The binder covered a largely helical surface of FbpA, the Fur-regulated basic protein from Bacillus, together with a positively charged stretch near its N-terminus and a short strand near its C-terminus. It was a nanobody, and it met this surface with its three CDR loops and part of its framework. All structures and binding outcomes described here were computed, and none was measured in a laboratory.

Target sequence: MRERKYSVDERTYTLLEYGKEYLKKTYKETNGASIDPRTLTDEEIMSHGLEFLNERMMEDENVFEIKC

Starting nanobody: QVQLVESGGGLVQAGGSLRLSCAASGSVTSDDYMGWYRQAPGKQRDFLAVIMPYSRTIYADSVKGRFTISRDNAKNTAYLQMNSLKVEDTAVYYCAAIIFDRRVKMYWGQGTQVTVSS

Modelled complex:
Amino acid sequence: MRERKYSVDERTYTLLEYGKEYLKKTYKETNGASIDPRTLTDEEIMSHGLEFLNERMMEDENVFEIKC
Amino acid sequence: QVQLVESGGGLVQAGGSLRLSCAASGSVTSDDYMGWYRQAPGKQRDFLAVIMPYSRTIYADSVKGRFTISRDNAKNTAYLQMNSLKVEDTAVYYCAAIIFDRRVKMYWGQGTQVTVSS
Repeated sequence: MRERKYSVDERTYTLLEYGKEYLKKTYKETNGASIDPRTLTDEEIMSHGLEFLNERMMEDENVFEIKC
Repeated sequence: QVQLVESGGGLVQAGGSLRLSCAASGSVTSDDYMGWYRQAPGKQRDFLAVIMPYSRTIYADSVKGRFTISRDNAKNTAYLQMNSLKVEDTAVYYCAAIIFDRRVKMYWGQGTQVTVSS
């Protein structure tokens, strides 16, 4: 049973925040050799968040909280 | 239970087009996201496109302008129209459902092979 309907803004914010977390971590770990998230649009960051969800779901199914 | 079934894969010439379909079980609703990923041999699975409610879409840079995601809510089916195909588009293509229900949950189809010949 679905207990709460999430708005488009809540869901896009969740993807944006996961994209930022992933890109920031990667940028730090590579000493700036990877993509700097400060250079990207929100859509580009969300694209990386969607990639990150895929990667994490392959490794750990219960990690992802909705951010709001 | 979420079930996703891809179809429409096959062999196609470079420069050609192909349309993939993903039929979703009724437990996937029109408020859920549907998307497409692909995985070439020896590579990580890559994001391609997602469709969100109100026909909002996000595309990976590698496929913008060539691929179009769409959805028919009455049929509970997502589509990926692939144009101007290149040999490097050769991969297994996976449909995904992304469900926001207390947590973010992702479900996959079985995959459909797309092979682009030169």

Residues are numbered sequentially along each chain, without an antibody numbering scheme. Every swap was made in the binder.

## Round 1: Positions 33 and 53

Tyr33Arg+Pro53Thr, when placed in the starting design, shifted predicted binding unfavorably. Tyr33 in CDR1 had rested against the target's Arg11 and Leu15, while Pro53 in CDR2 only grazed Arg11. The variant could not be placed reliably on the target. Repulsion between the new arginine and Arg11 was a plausible cause, though this round did not separate the swaps. Neither was kept.

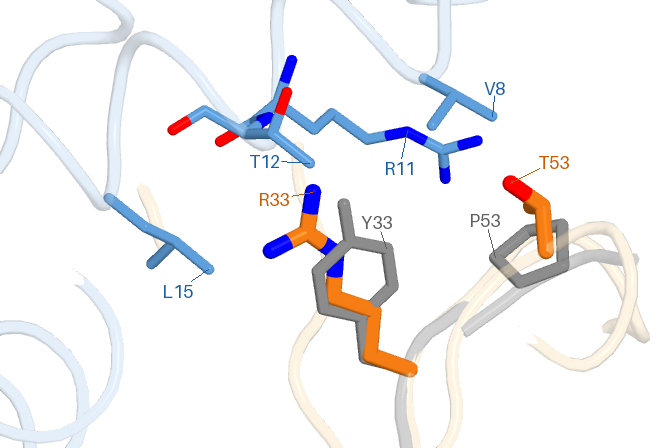
Tyr33Arg+Pro53Thr is laid onto the earlier pose near target Arg11 and Leu15, with old side chains gray, new ones orange and target residues blue. Here and below, any dashes link polar atoms that lie close in one sampled model; the text counts only contacts that most of the models share.

## Round 2: Position 100

When Phe100Leu was applied, predicted binding went down. Phe100 in CDR3 had nestled among the target's Arg11, Thr14, Leu15 and Ile66. No trustworthy structure emerged for the variant, but leucine, although hydrophobic, may have been too small to replace the broad ring. Phenylalanine stayed.

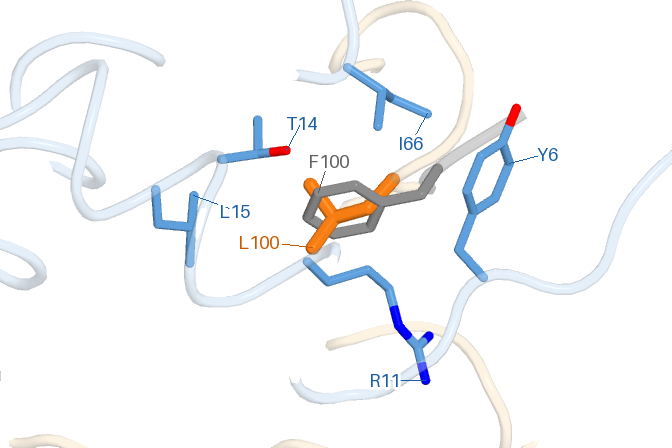
Phe100Leu is laid onto the earlier pose among target Tyr6, Arg11, Thr14, Leu15 and Ile66.

## Round 3: Position 53

The Pro53Thr variant was predicted to keep roughly the affinity of the starting design. That fitted a proline that only brushed the target's Arg11, although the variant's binding geometry was uncertain. The result pointed to Tyr33Arg as the likelier source of the loss in round 1. Proline was retained.

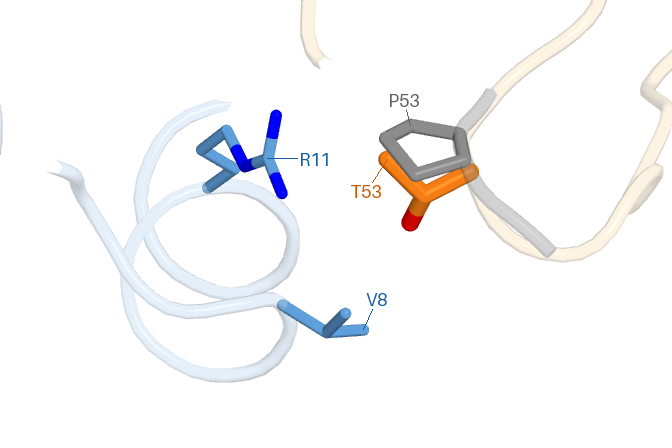
Pro53Thr is shown beside target Val8 and Arg11.

## Round 4: Position 58

Ile58Leu likely made the modelled binder neither tighter nor looser. This CDR2 isoleucine had lain against Met46 and Ser47 on a target helix, and leucine touched Glu43 and Met46 instead. A similarly sized hydrophobic side chain apparently traded one neighbor for another without benefit, so the starting design stood.

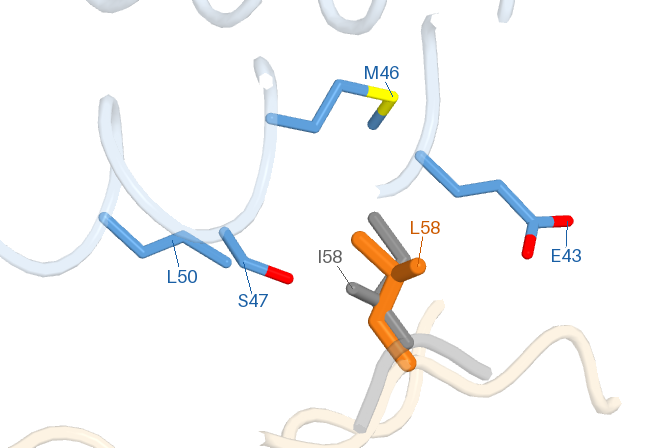
Ile58Leu is shown with target Glu43, Met46, Ser47 and Leu50.

## Round 5: Position 101

For Asp101Lys, the computed binding verdict was unfavorable. Asp101 in CDR3 had leaned on the target's Arg2, and the lysine variant gave no dependable pose. A positive charge was probably unwelcome beside a target segment carrying Arg2, Arg4 and Lys5. The swap was dropped.

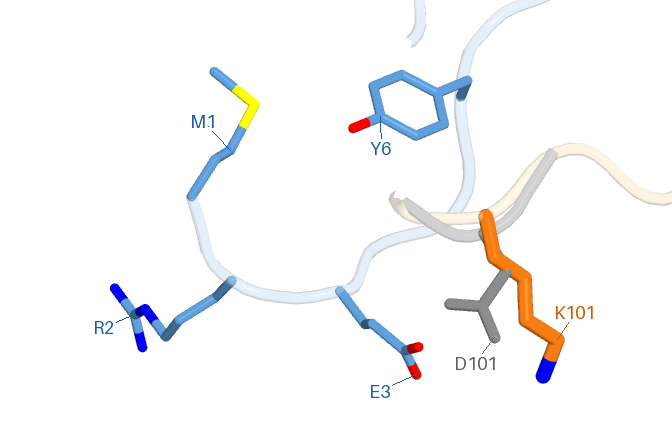
Asp101Lys is shown with target Met1, Arg2, Glu3 and Tyr6.

## Round 6: Positions 104 and 106

Under Val104Ile+Met106Tyr, predicted affinity moved upward. In CDR3, Val104 had touched the target's Leu53 and Phe64. Isoleucine touched Phe64 and Ile66 and preserved the backbone hydrogen bond to Phe64. Tyr106 kept methionine's contacts with target Leu53 and Met57 but exchanged Asn54 for Phe64.

The larger side chains may have filled the hydrophobic surface between helix and strand more fully, though neither could be credited alone. Both were carried forward into the best design so far.

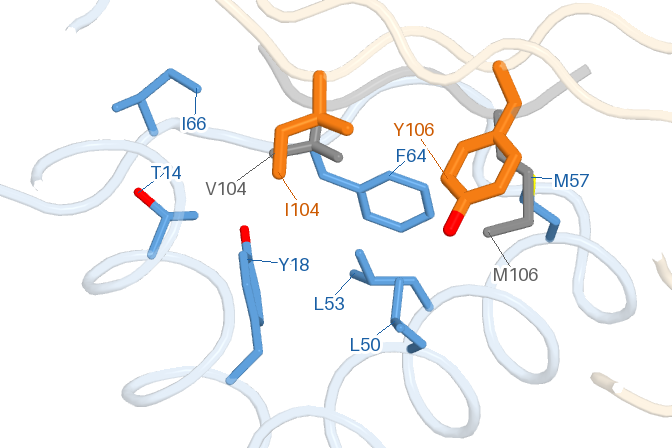
Val104Ile+Met106Tyr is shown with target residues including Leu53, Met57, Phe64 and Ile66.

## Round 7: Positions 27 and 33

Ser27Gly+Tyr33Asp, when placed in the best design so far, shifted predicted binding very favorably. Gly27 kept serine's backbone hydrogen bond to the target's Arg2, a bond that needs no side chain. Asp33 lay against target Arg11 as tyrosine had, and added a salt bridge to it. The binder's Met52 also gained contact with target Val8 and Thr12.

Charge pairing was an attractive explanation, but glycine's flexibility in CDR1 or the repacking nearby could also have contributed. Both swaps were kept.

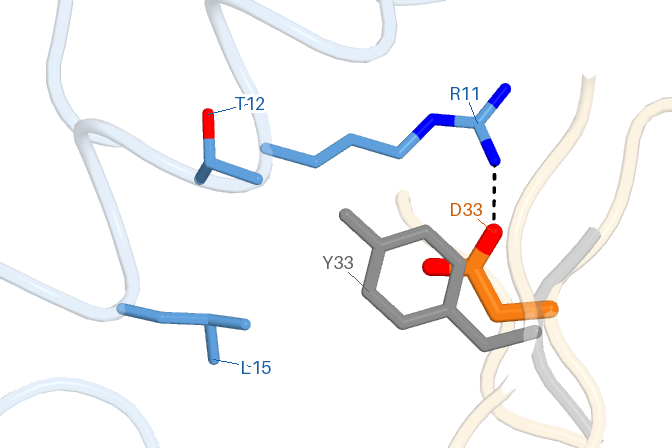
Tyr33Asp is shown with target Arg11, Thr12 and Leu15.

## Round 8: Position 32

With Asp32Gly applied, predicted binding went down sharply. Asp32 in CDR1 had formed a salt bridge with the target's Arg2, whereas glycine made no lasting contact. Losing an acid beside the basic N-terminus probably hurt, and glycine may also have loosened the loop. Aspartate stayed.

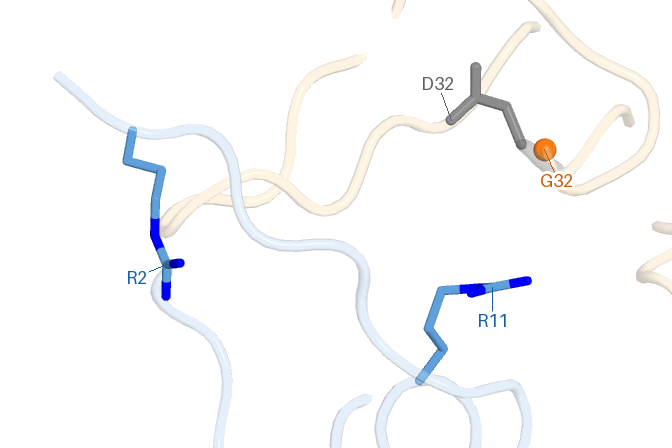
Asp32Gly is shown with target Arg2 and Arg11.

## Round 9: Positions 59 and 101

The Tyr59Phe+Asp101Pro variant was predicted to lose a great deal of affinity. Tyr59 in CDR2 had made a backbone hydrogen bond to the target's Glu43, and Asp101 had by now formed a salt bridge with target Arg2. The new contacts could not be modelled with confidence. Proline restricts the backbone and may have distorted CDR3, but its effect was not isolated. Both swaps were discarded.

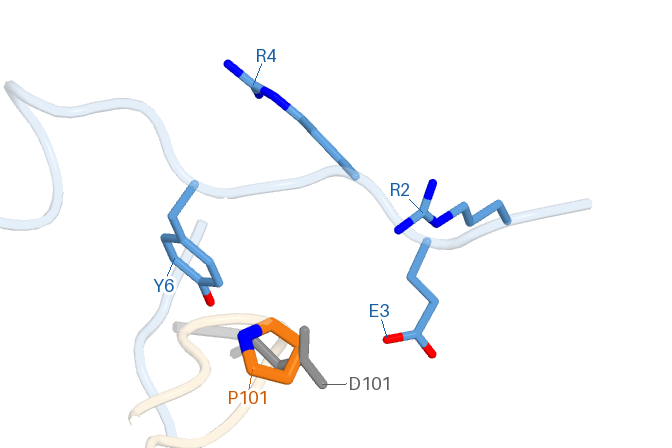
Asp101Pro is shown with target Arg2, Glu3, Arg4 and Tyr6.

## Round 10: Positions 54 and 103

Tyr54Leu+Arg103Ser likely made the modelled binder looser than the best design so far. Tyr54 in CDR2 had just reached the target's Val8, and leucine held no steady contact. In CDR3, Arg103 had rested on target Val63, while serine touched Glu65. Contacts elsewhere were both gained and lost, leaving no clear explanation. Neither swap was kept.

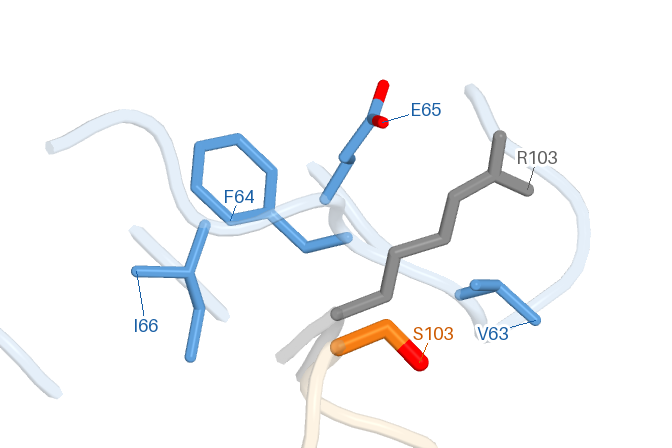
Arg103Ser is shown with target Val63, Phe64, Glu65 and Ile66.

## Round 11: Positions 33 and 106

For Asp33Phe+Tyr106Met, the computed binding verdict was neutral. Phe33 stayed against the target's Arg11 without the salt bridge, and the binder's Asp31 paired with that arginine instead. Met106 touched target Leu53 and Met57, where tyrosine at this stage touched only Met57.

Neither Asp33 nor Tyr106 therefore looked indispensable, although opposing effects could have cancelled. The best design so far was unchanged.

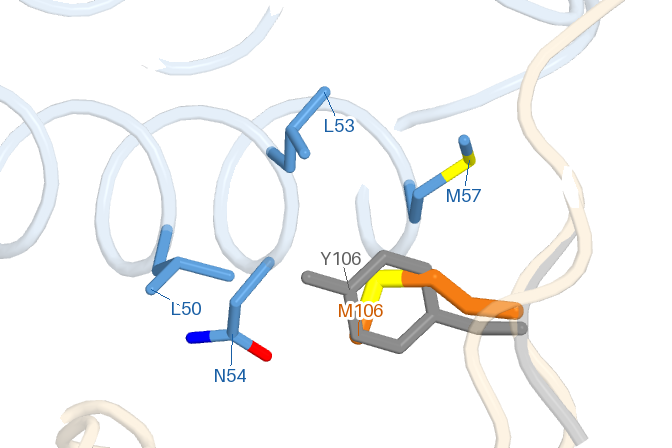
Tyr106Met is shown with target Leu50, Leu53, Asn54 and Met57.

## Round 12: Position 100

Under Phe100Leu, this time in the best design so far, predicted affinity moved steeply downward. The ring had still been lying among the target's Arg11, Thr14, Leu15 and Ile66, and leucine again left the complex without a reliable arrangement. A loss in both backgrounds suggested that this site needed aromatic size or shape. Phe100 remained.

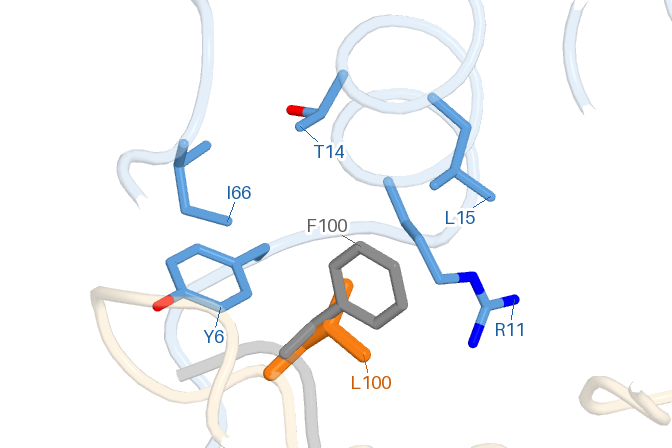
Phe100Leu is shown with target Tyr6, Arg11, Thr14, Leu15 and Ile66.

## Round 13: Position 101

Asp101Thr, when placed in the best design so far, shifted predicted binding favorably. Threonine gave up the salt bridge to the target's Arg2 and lay along Glu3, Arg4 and Lys5. The binder's Phe100 lost touch with target Ile66 but gained a backbone hydrogen bond with Tyr6, and binder Asp32 replaced Asp31 as the partner of target Lys5.

Threonine's branched side chain favors an extended backbone, which may have helped CDR3 run alongside this segment. A negative charge was evidently unnecessary here, and the swap was carried forward.

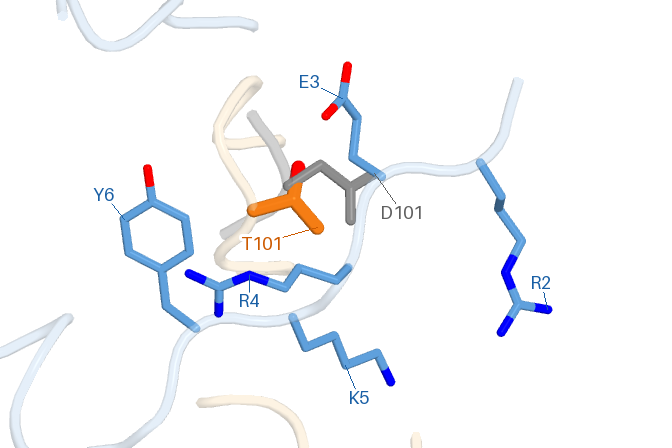
Asp101Thr is shown with the target segment from Arg2 to Tyr6.

## Round 14: Position 31

When Asp31Asn was applied, predicted binding went down. Asparagine preserved this CDR1 position's backbone hydrogen bond to the target's Arg11 and even added another hydrogen bond to it. However, the binder's Phe100 lost packing against target Tyr6 and Thr14. That loss, or the removal of negative charge near a basic surface, may have outweighed the new bond. Asp31 stayed.

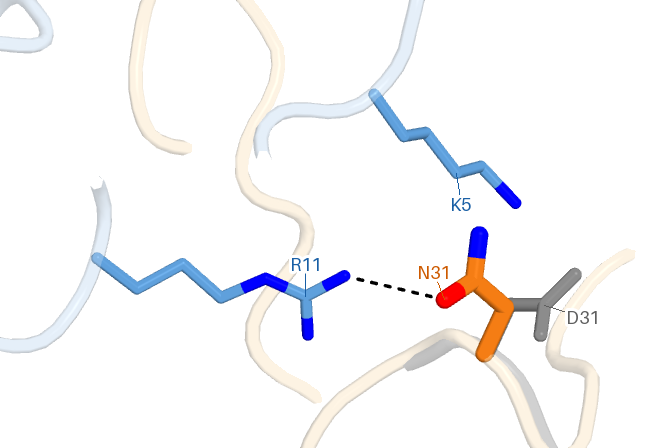
Asp31Asn is shown with target Lys5 and Arg11.

## Round 15: Positions 59 and 106

The Tyr59Lys+Tyr106Asp variant was predicted to lose affinity heavily. Tyr59 had bonded through its backbone to the target's Glu43, while Tyr106 had covered target Leu53 and Met57 and paired its backbone with Asn62. No convincing pose was found for the variant. Placing aspartate on a hydrophobic patch was probably costly, though the lysine could have shared the blame. Both swaps were dropped.

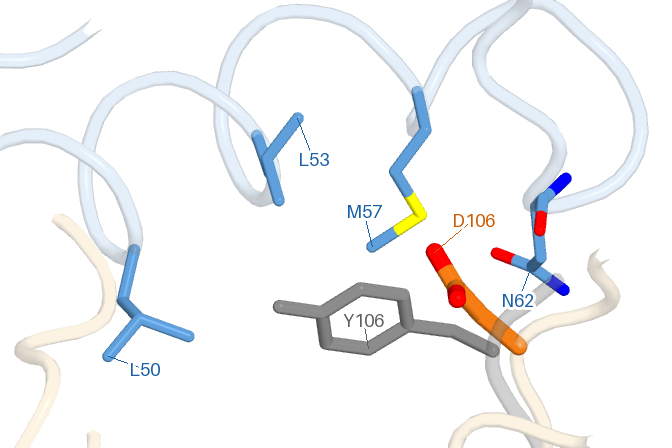
Tyr106Asp is laid onto the earlier pose near target Leu50, Leu53, Met57 and Asn62.

## Round 16: Position 31

Asp31Tyr likely made the modelled binder looser. The backbone hydrogen bond to the target's Arg11 survived, but as in round 14, the binder's Met52 lost contact with Arg11 and its Phe100 lost packing on target Tyr6 and Thr14. Similar results from such different neutral side chains suggested that aspartate's charge mattered, and it was retained.

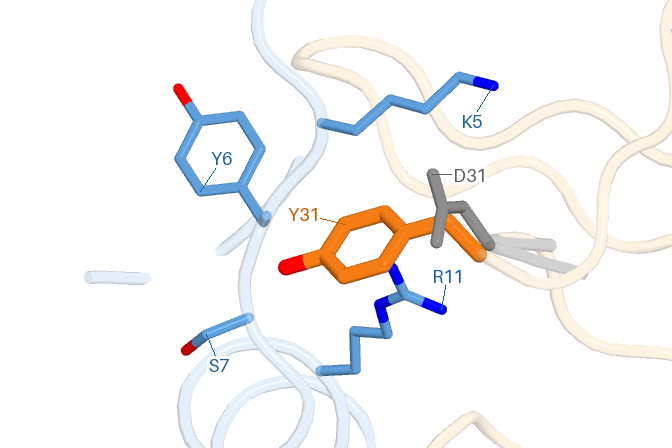
Asp31Tyr is shown with target Lys5, Tyr6, Ser7 and Arg11.

## Round 17: Positions 100 and 104

For Phe100Asp+Ile104Lys, the computed binding verdict was strongly unfavorable. Phe100 had been seated against the target's Tyr6, Arg11, Thr14 and Leu15, and Ile104 against its Leu53, Phe64 and Ile66. The variant's placement was unresolved. Charged groups are costly to strip of water, so both probably suited these largely nonpolar contacts poorly. Neither was kept.

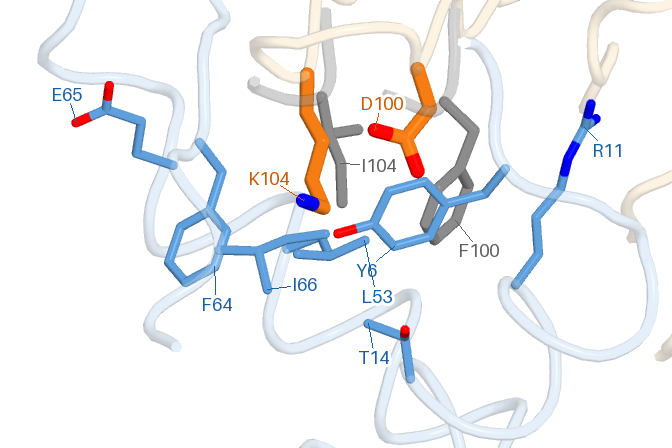
Phe100Asp+Ile104Lys is laid onto the earlier pose near target Tyr6, Arg11, Thr14, Leu53, Phe64 and Ile66.

## Round 18: Position 104

Under Ile104Thr, predicted affinity moved far downward. Threonine kept the backbone hydrogen bond with the target's Phe64 but lost isoleucine's packing against Leu53, Phe64 and Ile66, touching Met57 instead. Because the backbone pairing survived, the loss pointed to the side chain's hydrophobic bulk. Isoleucine stayed.

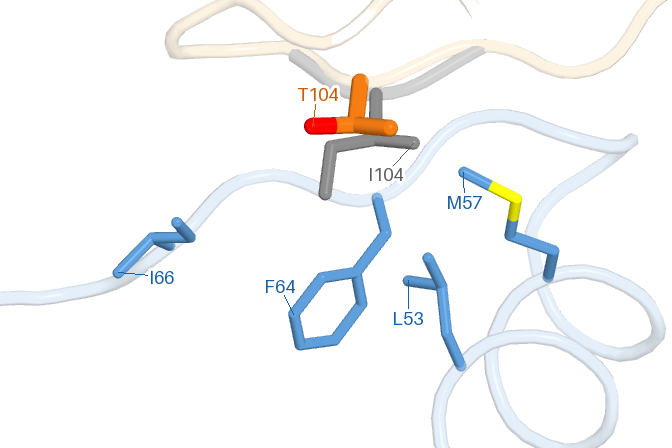
Ile104Thr is shown with target Leu53, Met57, Phe64 and Ile66.

## The final design and what the target favored

The overall best design came from round 13 and carried Ser27Gly+Tyr33Asp+Asp101Thr+Val104Ile+Met106Tyr. It was predicted to bind far better than the starting nanobody, and its interface was modelled with confidence.

Final sequence: QVQLVESGGGLVQAGGSLRLSCAASGGVTSDDDMGWYRQAPGKQRDFLAVIMPYSRTIYADSVKGRFTISRDNAKNTAYLQMNSLKVEDTAVYYCAAIIFTRRIKYYWGQGTQVTVSS

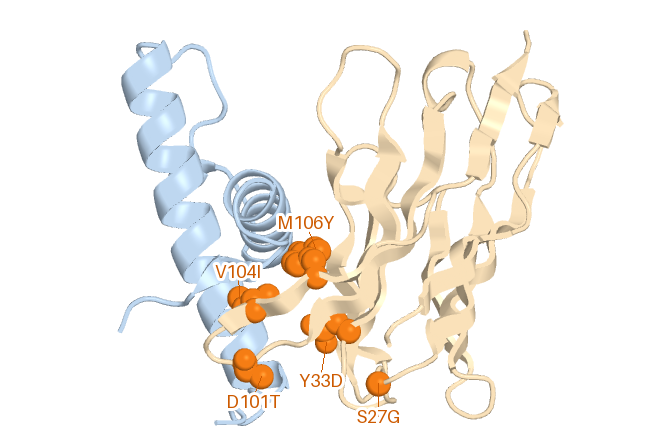
The whole final complex is shown with the target pale blue, the binder pale orange and the side chains that differ from the start as orange spheres.

The predictions favored hydrophobic anchors in CDR3: an aromatic ring at 100 against the target's Tyr6, Arg11, Thr14 and Leu15, a branched nonpolar residue at 104 against Leu53, Phe64 and Ile66, and tyrosine or possibly methionine at 106 over Leu53 and Met57. Backbone hydrogen bonds tied this loop to both ends of the target. The binder's Phe47, Val50 and Ile58 covered the helix around target Leu50, though of these only position 58 was varied.

Facing the basic N-terminal region, the predictions favored aspartates at binder positions 31 and 32 and a small, neutral threonine at 101. Aspartate at 33 suited target Arg11, but it arrived together with Gly27, and an aromatic residue also appeared tolerable there. The computed results argued against positive charge at 101 and probably 33, against removing the acids at 31 or 32, and against making the hydrophobic anchors charged or those at 100 and 104 smaller. Proline at 101 was also suspect, although it was tried only alongside another swap.